Engineer: The target is a DUF4952 domain-containing protein from Stenotrophomonas: MSNPMFHPALYVLLLASLSGDRAPAQALADWELQGRADGLARPDTRCQDFLQAMGRKPAGLEYVGCTQDDVSYIKPMQAHYRVAGARAEQVEAYLHATFGMPVLRYTCCGWSNGGPYTWREGADTLRYQIGMGVESLPHDRAEWRRIEAFNVTVEVFRQSP

The starting design is a 63-residue minibinder: MRLYYPEKLGPFYYFYFPKGIVGLRIHKGKLYVKFFDFKDEKDAKEAFEIALKEFLEIERRKR

A model of the two together, with the target as the first chain:
């Protein structure tokens, strides 16, 4: 059986594959071709405290952890945060002023910024998605201080359509 | 149309699709629906039907 696929360029690709890892050079090349334009995370992006990593994390916002989903098609990385109700208005204001996240509104039966909100940031123009909310029976902002915690989620995506 | 994943933010579940997002909530027998980014009503309807099916399964498994 002939081996026409072992010319120098293919040889380099085979060596990368034989290192036992995914083909990181191919993943980066794919990202350069399409991922950058779509605002996707680089292939080497770690699931982490994204707000801390960008230096734009407000006081009172507690990082809980980061989960990544390799089964869902767009392969999100989700940084999860909590903030005590007594400090939630300050965090809301910061996220609104800093990223443009809509202020929270009450709709039965809870508070939220009304849906997904995205922006692009950094040299790679990475698309971030942010949301803030809580289930709540009280519908007055004065009652926020009695809510144990609001949730904040910051997401990046590793795959597009 | 491919469902990417559900996400709960506040009282709504958000279902992500290539052409938009569907937000769903059931409360006291009423269904509340939100749509984001769809350019075509046919696409929104298709996404809603898929999202509703998934949402009802999520709600059924709550115990």
């Amino acid at each position: 059986m002939s081996n026409p696929m072992f010319h120098p360029a293919l040889y380099v690709l085979l060596l990368a594959s034989l290192s036992g890892d995914r083909a990181p050079a191919q993943a980066l090349a794919d990202w350069e071709l399409q991922g950058r334009a779509d605002g996707l995370a680089r292939p080497d992006t770690r699931c982490q405290d994204f707000l801390q990593a960008m230096g734009r994390k407000p006081a009172g916002l507690e990082y809980v952890g980061c989960t990544q989903d390799d089964v869902s098609y767009i392969k999100p990385m989700q940084a999860h945060y909590r903030v005590a109700g007594a400090r939630a208005e300050q965090v809301e204001a910061y996220l609104h002023a800093t990223f443009g996240m809509p202020v929270l509104r009450y709709t039965c039966c809870g508070w939220s910024n009304g849906g997904p909100y995205t922006w692009r940031e950094g040299a790679d123009t990475l698309r971030y998605q942010i949301g803030m909310g809580v289930e709540s029976l009280p519908h007055d902002r004065a009652e926020w201080r009695r809510i144990e915690a609001f949730n904040v989620t910051v997401e990046v995506f590793r795959q597009s359509p | 149309m491919r469902l990417y994943y559900p996400e709960k933010l506040g009282p709504f579940y958000y279902f992500y699709f290539p052409k938009g997002i569907v937000g769903l909530r059931i409360h006291k027998g009423k269904l509340y629906v939100k749509f984001f980014d769809f350019k075509d009503e046919k696409d929104a309807k298709e996404a809603f039907e898929i999202a509703l099916k998934e949402f009802l399964e999520i709600e059924r498994r709550k115990r």

What does the site look like?

Analyst: It is mostly strands and their flanking loops. The target offers nonpolar surface at Tyr73, Ile74, Cys108, Cys109 and Pro116, several glycines, and acidic Glu135 and Glu155. All structures here, and all verdicts on whether binding rises, falls or holds, are computed rather than measured.

Engineer: Mutations always name binder residues. The first trial is I21L, where the third strand's isoleucine rests against target Pro116. Is it worth keeping?

Analyst: Yes, predicted binding improves, and this becomes the parent, the design to beat. Leucine keeps that contact, and binder Phe17 gains a backbone hydrogen bond to target Tyr73. The shifted branch point may let the sheet settle better.

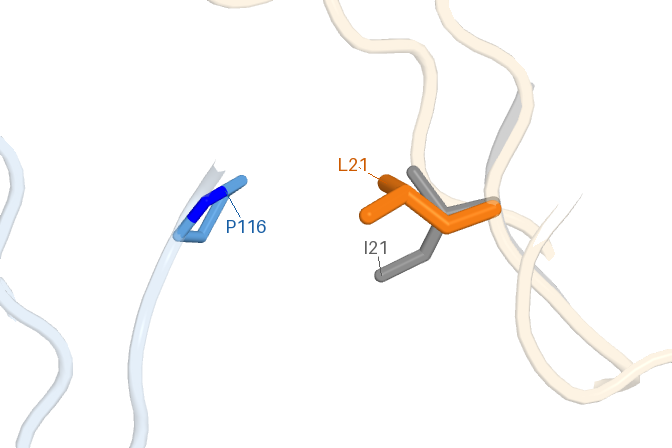
I21L beside target Pro116, with the old side chain gray, the new one orange and target residues blue. Only one of the repeated predictions is pictured each time, with dashes for its possible hydrogen bonds; the text counts only contacts that most of the models share.

Engineer: In Y14R/L21H/F35I/E41W, binder Tyr14 lies over target Gly115 and Pro116, Leu21 meets Pro116, and the other two make no lasting contact. Is binding enhanced?

Analyst: No, it is predicted to diminish, and the parent stays. No reliable pose emerges. Polar replacements may suit the proline poorly, though no mutation is isolated.

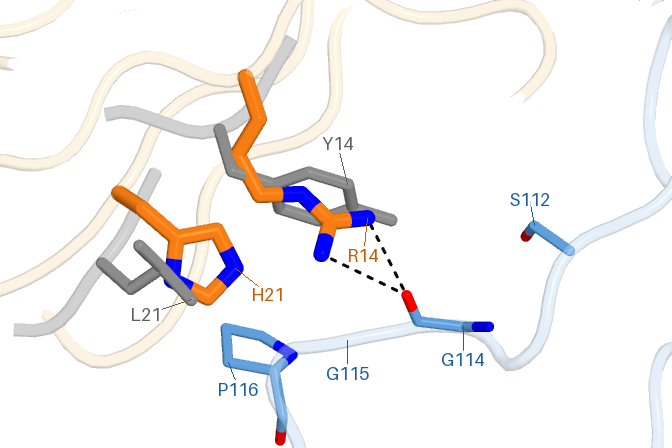
Y14R and L21H near target Gly114, Gly115 and Pro116.

Engineer: Binder Glu7 hydrogen-bonds to target Gln78 and sits near the like-charged Glu155, while Lys34 grazes target Gly114. Does E7K/K34N favour complex formation?

Analyst: It is strongly disfavoured in the prediction, with no dependable pose, and the pair is dropped. The old contacts don't explain this: losing the Gln78 bond might cost something, but lysine should relieve the repulsion.

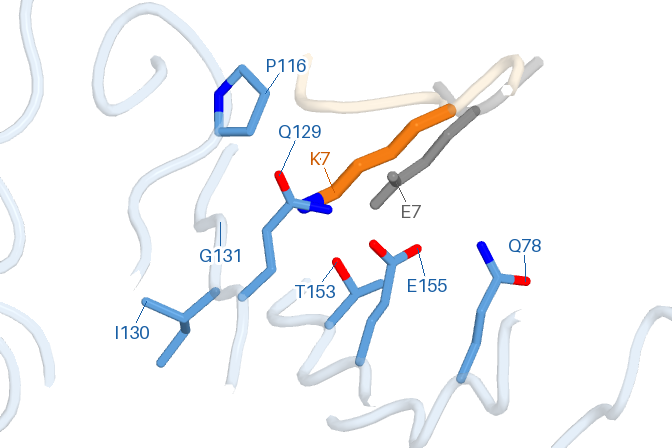
E7K near target Gln78, Thr153 and Glu155.

Engineer: Binder Leu3, in the opening loop, only brushes target Tyr73. How does L3Y affect affinity?

Analyst: Predicted affinity drops sharply, and the binder cannot be placed reliably. Leucine stays. So light a contact explains little, but the larger ring may disturb neighbouring backbone bonds to the target.

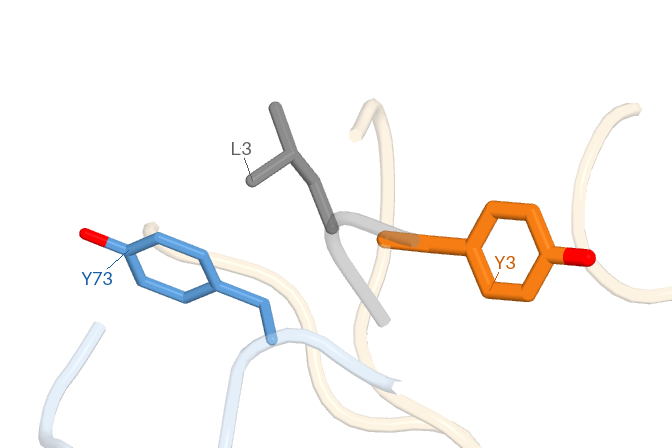
L3Y beside target Tyr73.

Engineer: Next is M1F/G10I/F12M/Y16E. Met1 leans on target Tyr73, Gly10 skims target Trp111 and Gly133 to Glu135, and Phe12 grazes target Thr107. Tyr16 touches target Pro116 and hydrogen-bonds to Gln129. What affinity change is expected?

Analyst: A large decrease, with an uncertain pose, so nothing carries forward. Isoleucine may crowd the space glycine leaves, and glutamate gives up a ring against the proline.

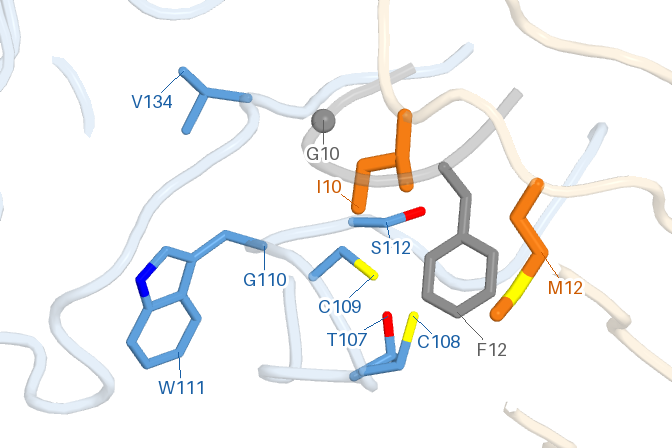
G10I and F12M near target Thr107, Trp111 and Val134.

Engineer: In L9I/P18L/F35L/F36Q, Leu9 covers target Gly131, Pro18 meets target Tyr73 and Pro161, Phe35 has no regular partner, and Phe36 brushes target Gly114. Would adopting it help?

Analyst: No, predicted binding declines, and the parent stands. Ile9 adds target Gly115 and Pro116, but Leu18 loses the proline's contacts, and binder Arg2 loses its backbone bonds to target Val71 and Tyr73. Those losses may outweigh the gains.

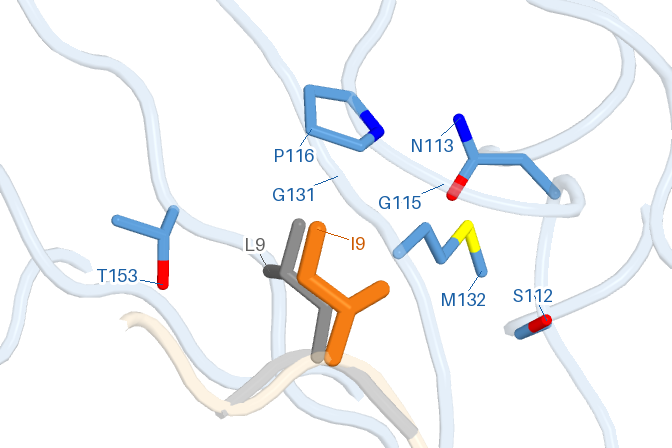
L9I among target Gly115, Pro116 and Gly131.

Engineer: R2D/L9D/P18I/R25Q replaces that same Arg2, Leu9 and Pro18, plus Arg25, which forms a salt bridge with target Glu135. Does it enhance binding?

Analyst: No, predicted binding is greatly diminished, without a credible pose, and the set is discarded. Plausibly, aspartate at 9 buries a charge, while neutral glutamine cannot keep the salt bridge.

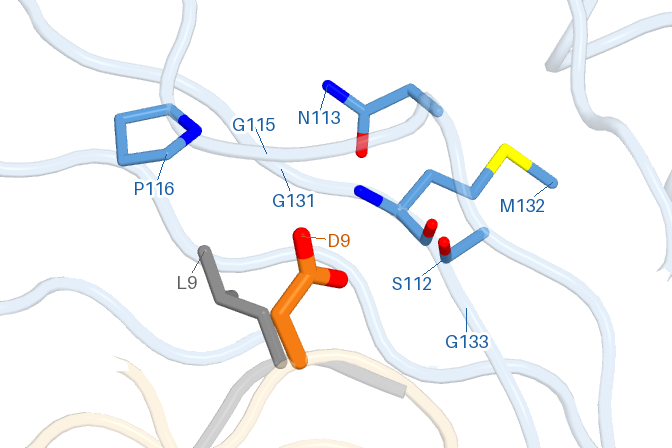
L9D near target Pro116, Gly131 and Met132.

Engineer: R2K/G10R/Y32V/F48L revisits the backbone-bonded Arg2 and the lightly touching Gly10. Tyr32 skims target Cys108, and helical Phe48 makes no lasting contact. Is the complex favoured?

Analyst: It is heavily disfavoured in the model, with no settled pose, and the parent remains. Arginine may lack room at position 10, though smaller residues at 32 and 48 could also loosen the fold.

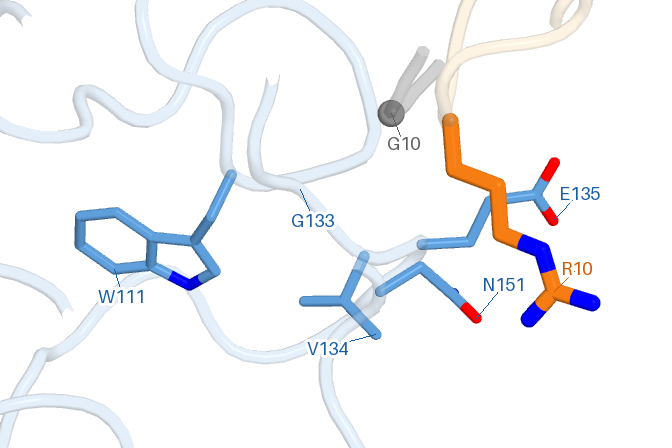
G10R near target Trp111, Val134 and Glu135.

Engineer: In M1E/P11H/K34L/E41L, Met1 touches target Tyr73, Pro11 sits against target Gly110, Lys34 grazes target Gly114, and Glu41 has no regular partner. What happens to affinity?

Analyst: Computed affinity falls steeply, the placement is unreliable, and all four are dropped. Proline may hold its loop in shape, but that is one candidate among several.

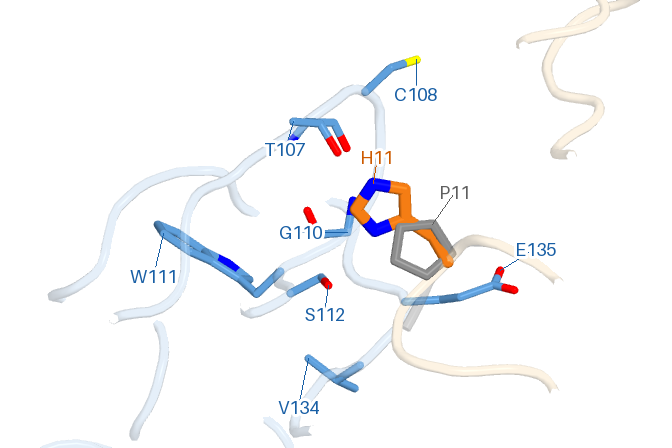
P11H near target Cys108, Gly110 and Trp111.

Engineer: L9A/K45Y changes the leucine over target Gly131 and a helical lysine outside the interface. What change should we expect?

Analyst: A large decrease in predicted affinity, with no trustworthy pose, so the parent holds. Glycine has no side chain to fill the gap, and alanine may be too short to reach it. K45Y could contribute too.

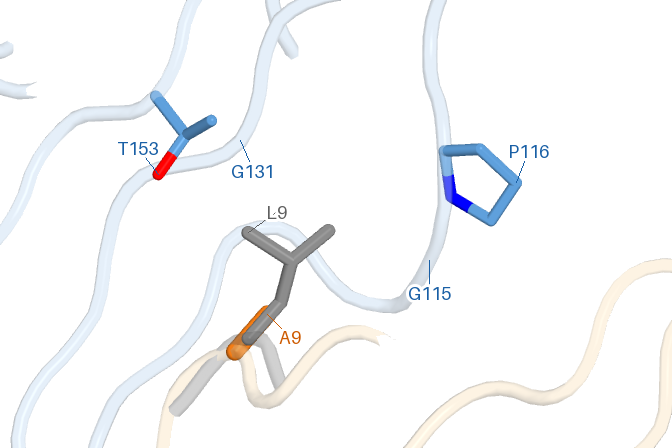
L9A near target Gly115, Pro116 and Gly131.

Engineer: Y16K/D37S replaces the tyrosine against target Pro116 and Gln129, and a loop aspartate without lasting contact. Is it worth adopting?

Analyst: No, predicted binding declines severely, and no pose is convincing. Like glutamate earlier, lysine may be a poor substitute for a flat ring with a hydroxyl, although neither is tested alone.

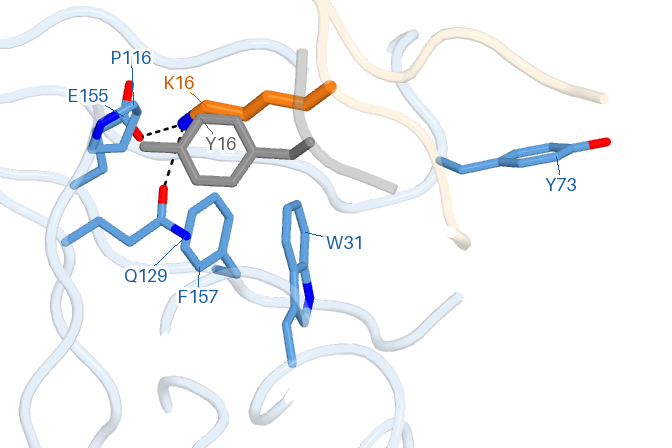
Y16K near target Pro116, Gln129 and Glu155.

Engineer: In Y4L/E7K/R25K/F36L, Tyr4 has a backbone hydrogen bond to target Ser72, and Glu7 bonds to target Gln78 beside Glu155. Arg25 pairs with target Glu135, and Phe36 brushes target Gly114. Is binding enhanced?

Analyst: Yes, in the prediction, and this becomes the parent. Leu4 pairs its backbone with target Tyr73, as binder Arg2 loses its own pairing, and nestles against target Ile74 and Pro161. Lys7 forms a salt bridge with target Glu155 and a hydrogen bond to Thr153. Lys25 keeps the Glu135 bridge and adds target Cys109, while Leu36 stays peripheral. Turning repulsion into attraction probably helps, but E7K also appears in the earlier losing pair, so context seems to matter.

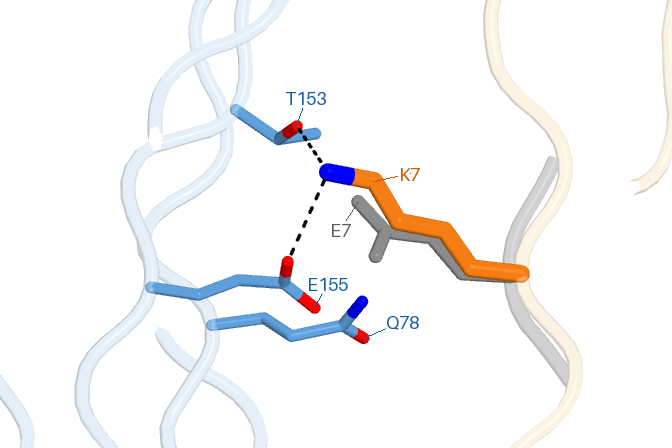
E7K near target Gln78, Thr153 and Glu155.

Engineer: Binder Lys34 now grazes target Thr107 and Gly114. Does K34N alone favour the complex or disfavour it?

Analyst: Neither; predicted formation is about the same, and the parent is unchanged. Asn34 hydrogen-bonds to the backbone of target Gly114, and binder Tyr16 gains a bond to target Glu155. Exposed hydrogen bonds may merely replace bonds to water.

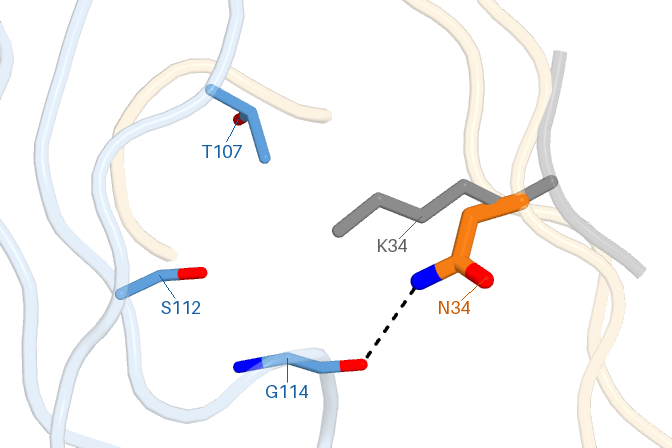
K34N near target Thr107, Ser112 and Gly114.

Engineer: E49K/F55L changes two helix residues, neither in regular contact with the target. What is the effect on affinity?

Analyst: Predicted affinity increases, giving a new parent. Neither replacement engages the target, so contacts don't explain it. Helix packing or overall charge might.

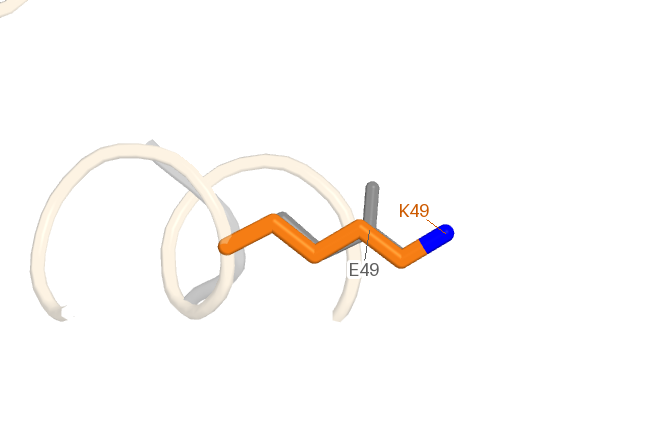
E49K, with no target residue close enough to draw.

Engineer: In K34N/A44K, Lys34 skims target Thr107, Ser112 and Gly114, while helical Ala44 lies outside the interface. What is the expected affinity change?

Analyst: An increase, and both carry forward. Asn34 again bonds to the Gly114 backbone, binder Leu36 settles against target Gly115, and Lys44 finds no lasting partner. K34N alone is neutral in the previous parent, so the gain may depend on A44K or the altered helix.

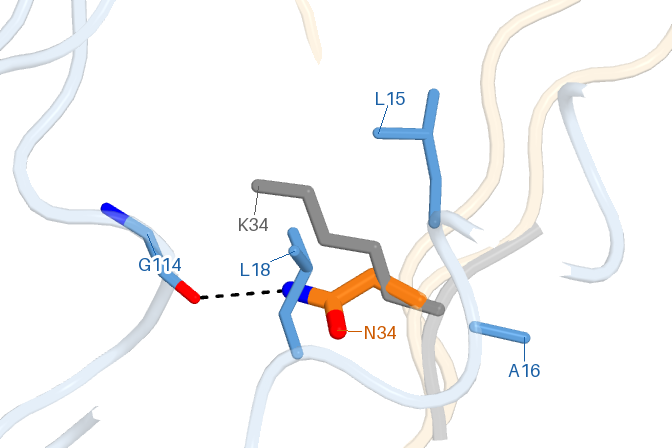
K34N with target Gly114, Leu15, Ala16 and Leu18.

Engineer: In K7L/K30A/L31K/V33F, Lys7 holds target Glu155 and Thr153, while the other three, in the fourth strand, make no lasting contact. Should it be kept?

Analyst: No, predicted binding declines sharply. Leu7 touches target Pro116 and Thr153 but loses the salt bridge and hydrogen bond, and binder Leu4 loses its backbone pairing. Binder Tyr14 and Tyr16 gain contacts, apparently too little to compensate. The fourth-strand mutations may also strain the fold.

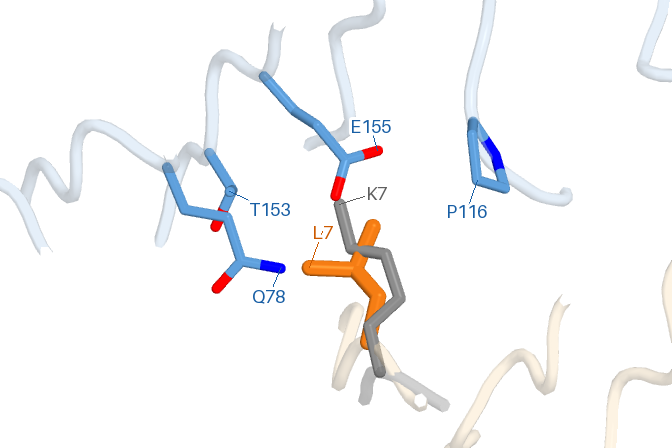
K7L near target Pro116, Thr153 and Glu155.

Engineer: Which design comes out best overall?

Analyst: The one carrying Y4L/E7K/I21L/R25K/K34N/F36L/A44K/E49K/F55L, predicted to bind far better than the start, with a confidently modelled interface: MRLLYPKKLGPFYYFYFPKGLVGLKIHKGKLYVNFLDFKDEKDKKEAFKIALKELLEIERRKR

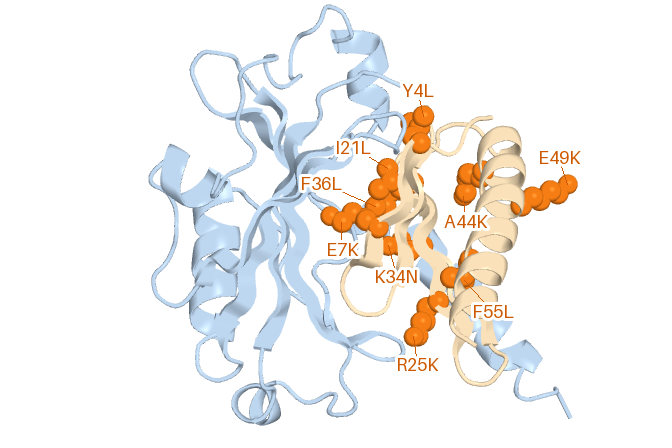
The final complex, with the target pale blue, the binder pale orange and the changed side chains as orange spheres.

Engineer: What does this target want from a binder?

Analyst: The predictions favour a sheet combining nonpolar cover with well-placed positive charges. Binder Leu4 pairs its backbone with target Tyr73, and Tyr5 lies across target Ile74, Pro76 and Phe157. Around target Pro116, they favour leucines at binder positions 9 and 21 and tyrosines at 14 and 16. Binder Lys7 meets target Glu155, while Lys8 and Lys25 meet Glu135. Binder Pro11, His27 and Tyr32 cover the target's Cys108 to Gly110 stretch, and Asn34 offers a hydrogen bond to Gly114.

The predictions argue against tyrosine at binder position 3. More tentatively, since these mutations come in groups, they discourage bulk at 10, a small or charged residue at 9, charges at 14 or 16, and uncharged residues at 7 or 25.